Engineer: The target is a RAMA domain-containing protein from Sphingobacteriaceae, possibly just one domain of it: MKYIEEPDITLEMLINVGLIDVGTILYASSDNAVTAILNVDGSITLTLNGLTKKYPYPSGAARAIRGVSISGWVFWRVKENNQFIELLKIKKRYLDL

The starting binder is a nanobody: AVQLQASGGGFVQPGGSLRLSCAASGFTSSSGYMNWFRQAPGKEREFVSEIGYSSGDTYYADSVKGRFTISRDNSKNTVYLQMNSLRAEDTATYYCAKEQLDKRTRRVVKYWGQGTQVTVSS

Co-folded model of the target and the binder:
Amino acid sequence: MKYIEEPDITLEMLINVGLIDVGTILYASSDNAVTAILNVDGSITLTLNGLTKKYPYPSGAARAIRGVSISGWVFWRVKENNQFIELLKIKKRYLDL
Amino acid sequence: AVQLQASGGGFVQPGGSLRLSCAASGFTSSSGYMNWFRQAPGKEREFVSEIGYSSGDTYYADSVKGRFTISRDNSKNTVYLQMNSLRAEDTATYYCAKEQLDKRTRRVVKYWGQGTQVTVSS
């Protein structure tokens, strides 16, 4: 059997199992006033300086803000139980299934 | 049937300690996060702590950090909540919960135990 490269864990996979919902507000770790919206396909819609753009992955959206490569899983946070938690924590819940 | 049995609650004076236990049975898998929540009379249920099966990562509400410690015995499918330096505001019914992927729906479902009463009073 040939090796088939599996894709990385995506936000869409997390949506599909119910660990995060479509329309969830994502908060930038650099500034909670900077927010993005989670789309049904796992992409992220971000508005910066009046320009709205859709990013396929959380890291691309994070780079658009920071200007450097950074983990989108660490950069983006959600509000859960009145606390900000990193997307990485939700990814860890998925990996623990 | 799936069951979560929380125990170890009781009456304690401020500054005292209690250890809660939550044993899970009837689940198809030991994996997934196990959580503690609490609810005081007239208040919303609030998150206390959680622990991952595989990662062992722990998370705490700000109100309990440094005083409460969650741990897990994977061989017994049981989590513990060591509660130290208890305060009157910790008085609540404490509920444990467990996440499990439902094979039929392929959706994560959270299951809740009955709860155990913790009362902190002079």

Where do they meet?

Analyst: Mostly along the target's last helix, at K89, K92, R93 and D96, which face the binder's CDR1 and CDR2. CDR3 covers a hydrophobic patch of target V17, L19 and the terminal L97. Numbering is sequential along each chain, with no antibody scheme. All structures and binding effects here are predicted, and none is measured.

Engineer: Binder V108, in CDR3, makes a backbone hydrogen bond with target V17 and rests against V17, L19 and L97. What does V108L do?

Analyst: The mutant is predicted to bind worse, and it has no reliable pose. The longer leucine may fit the patch poorly in this version of the binder.

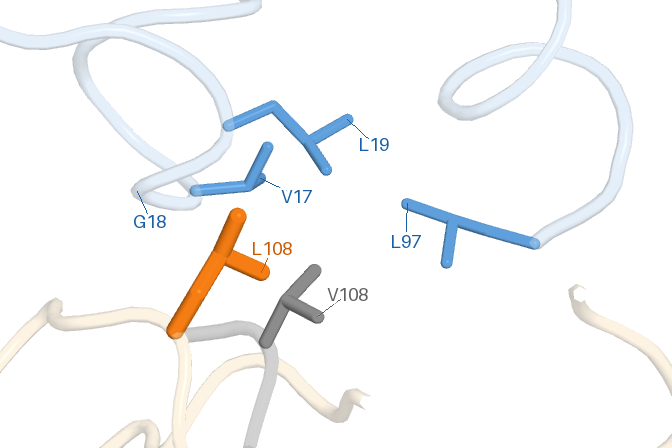
V108L is overlaid on the baseline pose, with the old side chain gray, the new one orange, and target V17, G18, L19 and L97 blue. In every panel, a dashed line is a polar contact in that particular model; the text counts only contacts that most of the models share.

Engineer: In CDR2, D57 forms a salt bridge with target K92. What about D57G?

Analyst: Computed binding goes down, and the binder's placement is uncertain. Glycine removes the charge and makes the backbone more flexible, and either could be responsible.

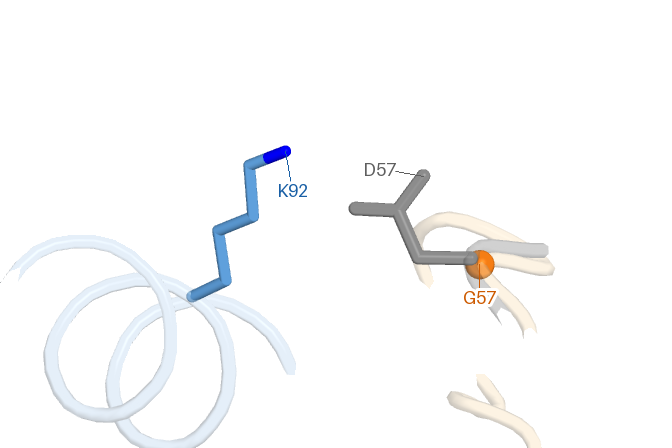
D57G is overlaid on the baseline pose beside target K92.

Engineer: S31, in CDR1, only grazes target D96 and L97. How does S31D fare?

Analyst: It is expected to be a weaker binder. There is no dependable structure to inspect, but a new negative charge near target D96 could be repelled.

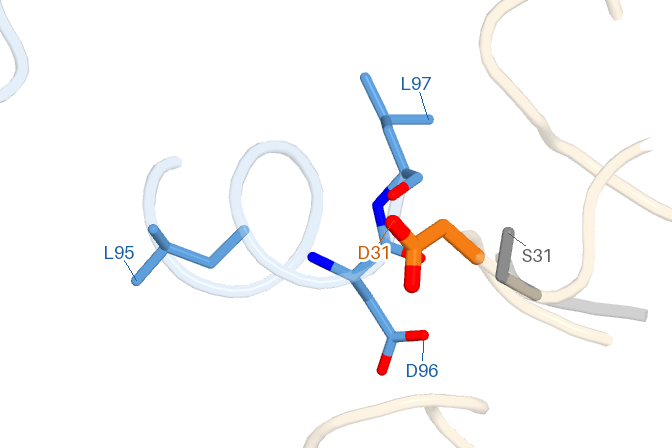
S31D is overlaid on the baseline pose near target L95, D96 and L97.

Engineer: Back at the valine on target V17, L19 and L97, what happens with V108R?

Analyst: Predicted binding is weaker, with no clear docking arrangement. A long, charged arginine probably suits that nonpolar surface poorly.

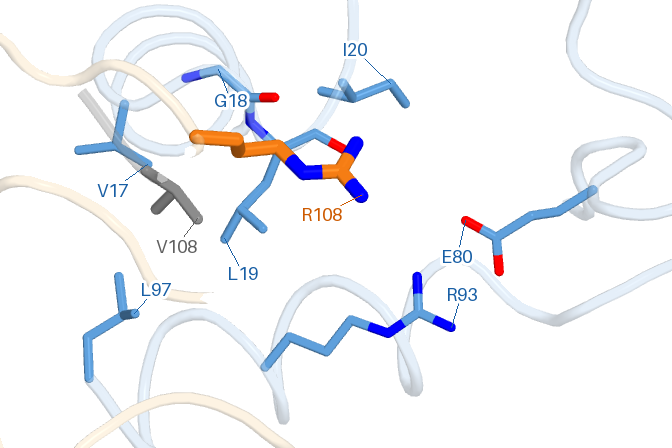
V108R is overlaid on the baseline pose among target V17, L19, E80, R93 and L97.

Engineer: The backbone of S55, in CDR2, hydrogen-bonds to target D96. And S55M?

Analyst: It is predicted to bind worse, and its contacts can't be assigned with confidence. Methionine can make the same backbone bond in principle, so its bulk or the missing hydroxyl is the likelier problem.

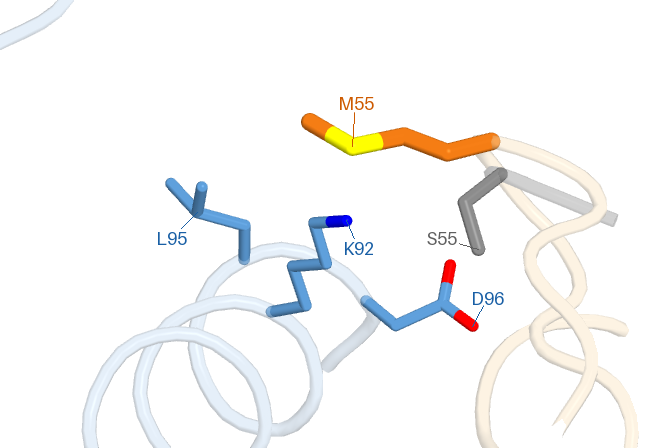
S55M is shown with target K92, L95 and D96.

Engineer: What if V108K puts lysine where valine meets the target's hydrophobic patch?

Analyst: Computed binding goes down, and no trustworthy pose emerges. As with arginine, burying a charge there is likely costly. The starting design remains the baseline.

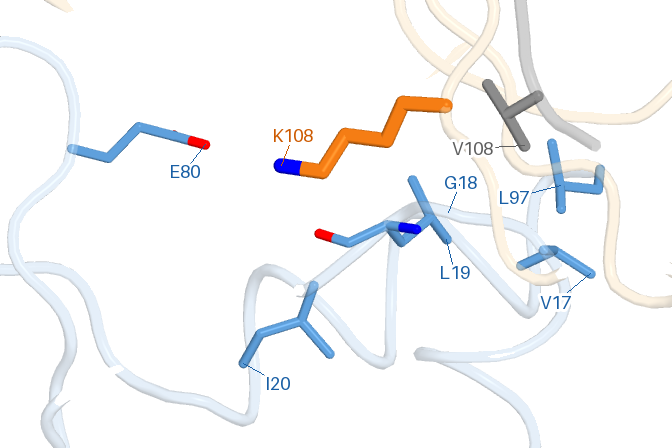
V108K is overlaid on the baseline pose near target V17, L19, E80 and L97.

Engineer: S54, in CDR2, also bonds to target D96 through its backbone. What does S54K give?

Analyst: Predicted binding is much stronger, and this mutant becomes the baseline. K54 keeps the backbone bond, lies against target D96 and adds a hydrogen bond to the backbone of L97. Lysine's reach probably allows these contacts, and its positive charge should suit the acidic end of the target chain.

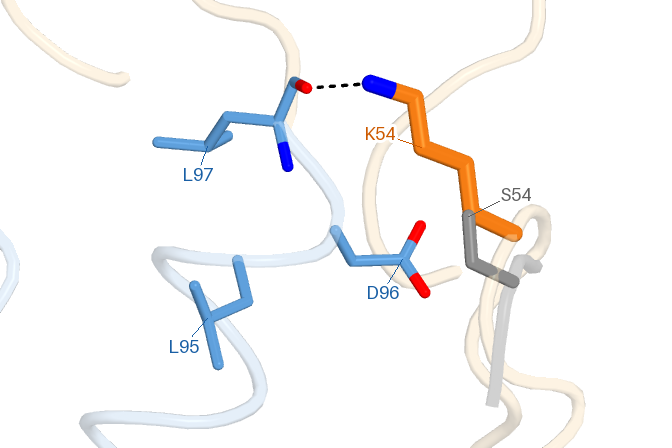
S54K is shown with target L95, D96 and L97.

Engineer: Its neighbor Y53 makes a backbone hydrogen bond to target D96 too. How about Y53L?

Analyst: Computed binding is about the same, so tyrosine stays. Leucine retains the bond, which fits a contact made by the main chain.

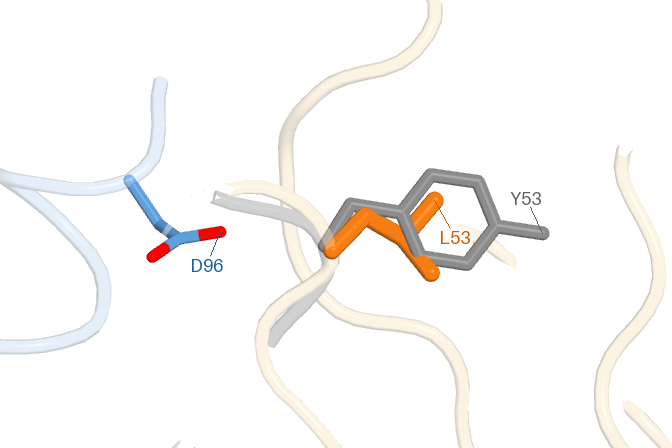
Y53L is shown beside target D96.

Engineer: Y33, in CDR1, now leans on target K92, R93 and D96. What comes of Y33L?

Analyst: It is predicted to bind better, making Y33L/S54K the baseline. L33 still touches target R93 and D96 but leaves K92. Binder E50 now packs against target R93, D57 forms a salt bridge with target K89, and Y59 hydrogen-bonds to target Q83. In exchange, binder G32 loses a bond to target D96, R107 its bond to target I15, and V108 its packing with target V17. The smaller side chain may let the binder settle differently against the helix.

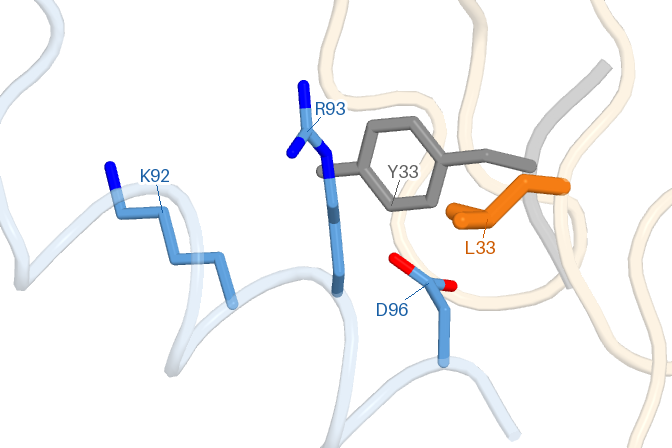
Y33L is shown with target K92, R93 and D96.

Engineer: In this baseline, binder S55 bonds to target D96 through both backbone and side chain. What does S55A do?

Analyst: It is expected to be a much weaker binder, with no reliable placement on the target. Alanine differs only in lacking the hydroxyl, which suggests that the side-chain bond to D96 matters greatly.

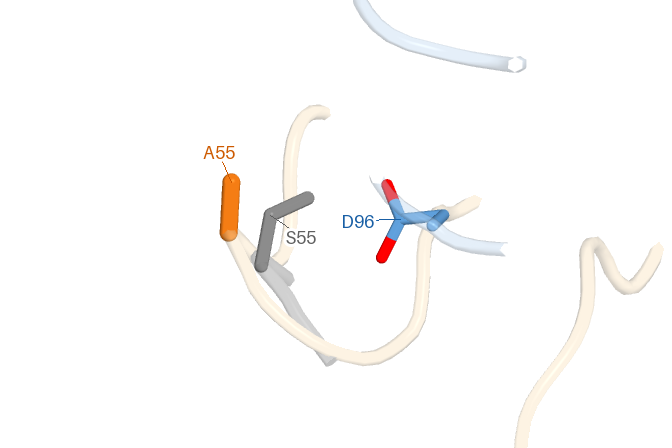
S55A is overlaid on the baseline pose beside target D96.

Engineer: Binder D57 now pairs with target K89. How does D57S compare?

Analyst: Predicted binding is essentially unchanged, and the baseline keeps aspartate. Serine only brushes target K89 and K92, while binder Y59 gains packing against target Q83. The salt bridge seems dispensable here. Glycine's earlier cost may therefore reflect flexibility, though that was a different baseline.

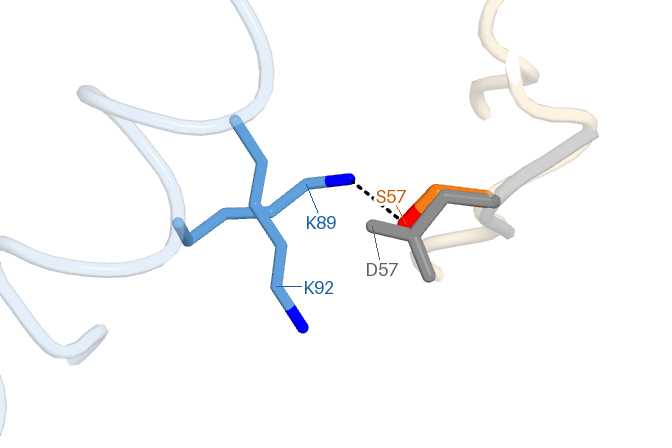
D57S is shown with target K89 and K92.

Engineer: G32, in CDR1, shares a backbone-to-backbone hydrogen bond with target D96. What about G32Y?

Analyst: Computed binding goes down. That bond survives, and binder S31 and L33 gain contact with target L97. However, V108 loses its contact with L97, and K54 switches its hydrogen bond from target L97 to L95. The ring may disturb how the target's tail sits between the loops.

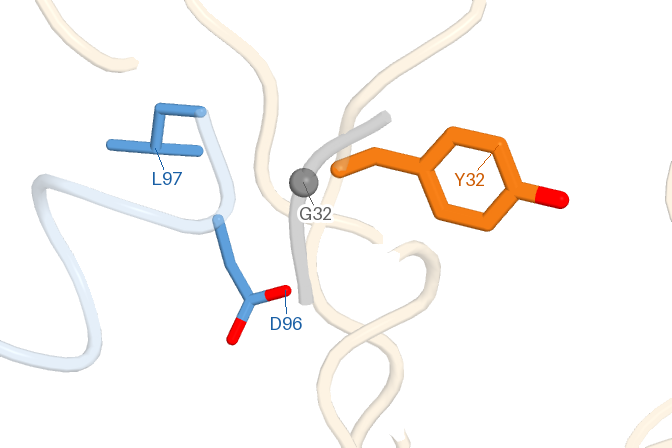
G32Y is shown with target D96 and L97.

Engineer: R106, in CDR3, makes only glancing contact with target N16 and V17. And R106S?

Analyst: It is predicted to bind far worse. Serine just skims target G18, binder R107 stops packing against target V17, and D57 loses its bridge to target K89. The arginine's own contacts don't explain so large an effect, but it may help shape CDR3.

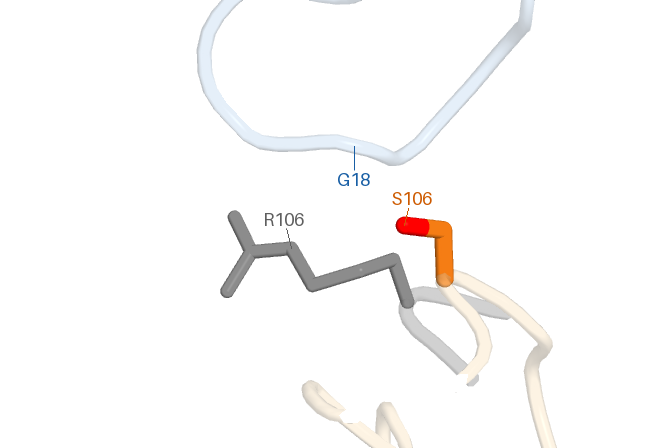
R106S is shown near target G18, with the old binder overlaid on the new pose.

Engineer: Binder V108 now touches target L19 and L97 and keeps its backbone bond with V17. What does V108L do in this setting?

Analyst: Computed binding holds about level, so valine stays. Leucine makes the same contacts, while binder R107 regains its bond to target I15 and L33 loses packing with target D96. The mutation was unfavorable in the starting design, so room for leucine apparently depends on the rest of the interface.

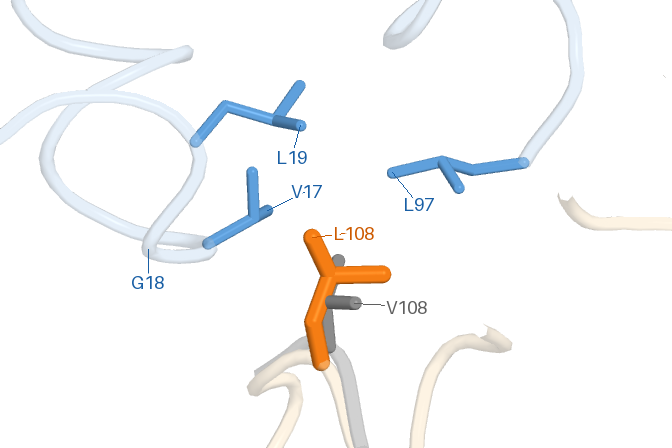
V108L is shown with target V17, G18, L19 and L97.

Engineer: Binder Y53 now hardly reaches target D96. What happens with Y53K?

Analyst: Predicted binding is much weaker. Lysine scarcely touches D96 either. Binder E50 loses its bridge to target K89 and its packing with R93, and L33 comes away from target D96, although CDR3 regains contacts with target I15 and V17. Another positive charge beside K54, facing a helix rich in basic residues, may shift the binder unfavorably.

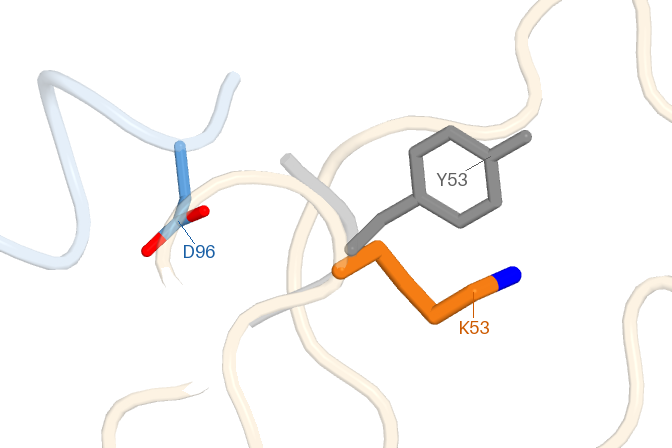
Y53K is shown beside target D96.

Engineer: E50, in CDR2, forms salt bridges with target K89 and R93 and lies against R93. How does E50W fare?

Analyst: It is expected to be a weaker binder. Tryptophan still packs against R93 but cannot form salt bridges. Binder E99 picks up a bridge to target R93, and V108 touches target V17 again, but these apparently don't replace an acid placed between the two basic residues.

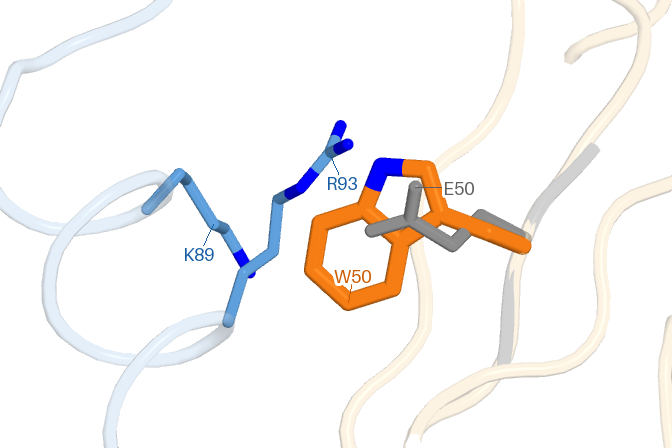
E50W is shown with target K89 and R93.

Engineer: And S55W, at the serine whose backbone and hydroxyl both hold target D96?

Analyst: Computed binding goes down sharply, and the pose is unresolved. Tryptophan may crowd the site, but small alanine is also very costly, so loss of the hydroxyl is the simplest shared explanation.

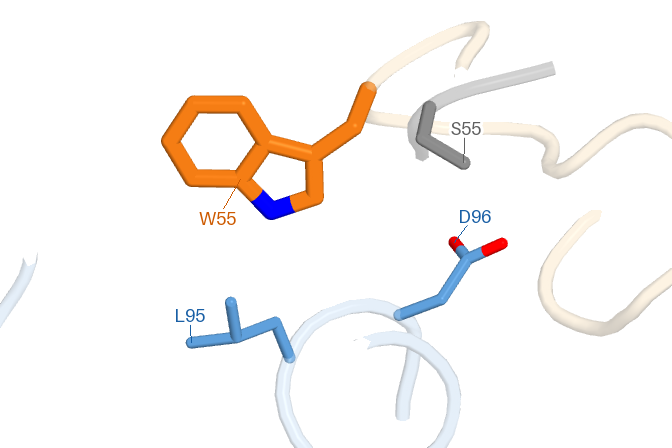
S55W is shown with target L95 and D96.

Engineer: With binder Y53 only brushing target D96, what does Y53L do on the Y33L/S54K baseline?

Analyst: It is expected to be a stronger binder, and it is carried forward. L53 makes a backbone hydrogen bond to target D96, and K54 adds one to the backbone of target L95. Leucine may let CDR2 sit closer to the end of the helix. Before Y33L, tyrosine already made the D96 bond, which could explain why the same mutation was neutral then.

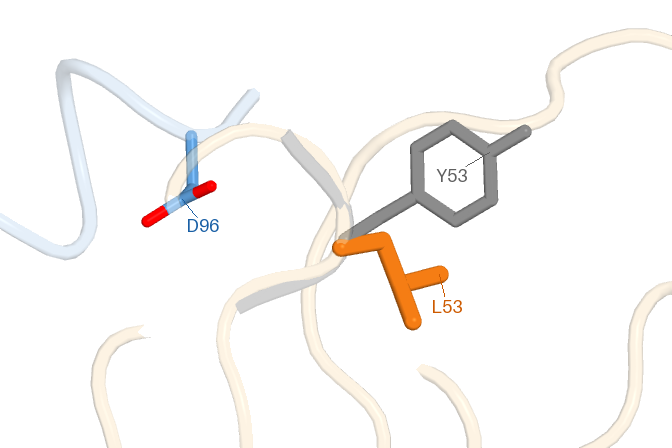
Y53L is shown next to target D96.

Engineer: L101, in CDR3, rests on target V17. What about L101I?

Analyst: It is predicted to bind about as well, so leucine stays. Isoleucine keeps target V17 and also reaches L97. Either hydrophobic shape seems adequate, and the added contact brings no clear benefit.

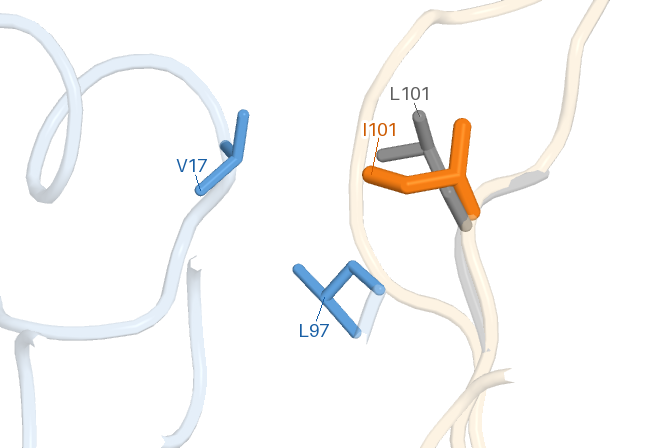
L101I is shown with target V17 and L97.

Engineer: Which design comes out best overall?

Analyst: Y33L/Y53L/S54K, which has a confidently modelled interface and is predicted to bind far better than the start: AVQLQASGGGFVQPGGSLRLSCAASGFTSSSGLMNWFRQAPGKEREFVSEIGLKSGDTYYADSVKGRFTISRDNSKNTVYLQMNSLRAEDTATYYCAKEQLDKRTRRVVKYWGQGTQVTVSS

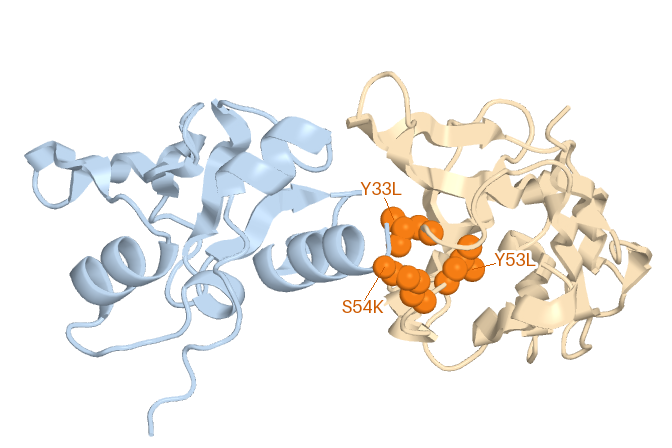
The final complex shows the target in pale blue and the binder in pale orange, with the Y33L/Y53L/S54K side chains as orange spheres.

Engineer: So what does this target want from a binder?

Analyst: The predictions favor a close hold on target D96 through the backbones of binder positions 32, 53, 54 and 55. That goes best with glycine at 32, serine's hydroxyl at 55, and lysine at 54 reaching the backbone of target L95 and L97. Leucine is preferred to tyrosine at 33 and, once that is in place, at 53.

Along the helix, they favor an acid at binder position 50 for target K89 and R93, while 57 accepts aspartate or serine. Binder F47, Y59 and D62 extend the interface over target N81, Q83 and I85, though no mutant tests them. In CDR3, aliphatic residues at 101 and 108 suit the target's V17, L19 and L97 patch, with R107 bonding to the backbone of target N16. Binder R106 is worth keeping despite its slight contact.

The predictions argue against aspartate at 31, glycine at 57, a large ring at 32 or 50, positive charge at 53 or 108, and giving up the serine at 55.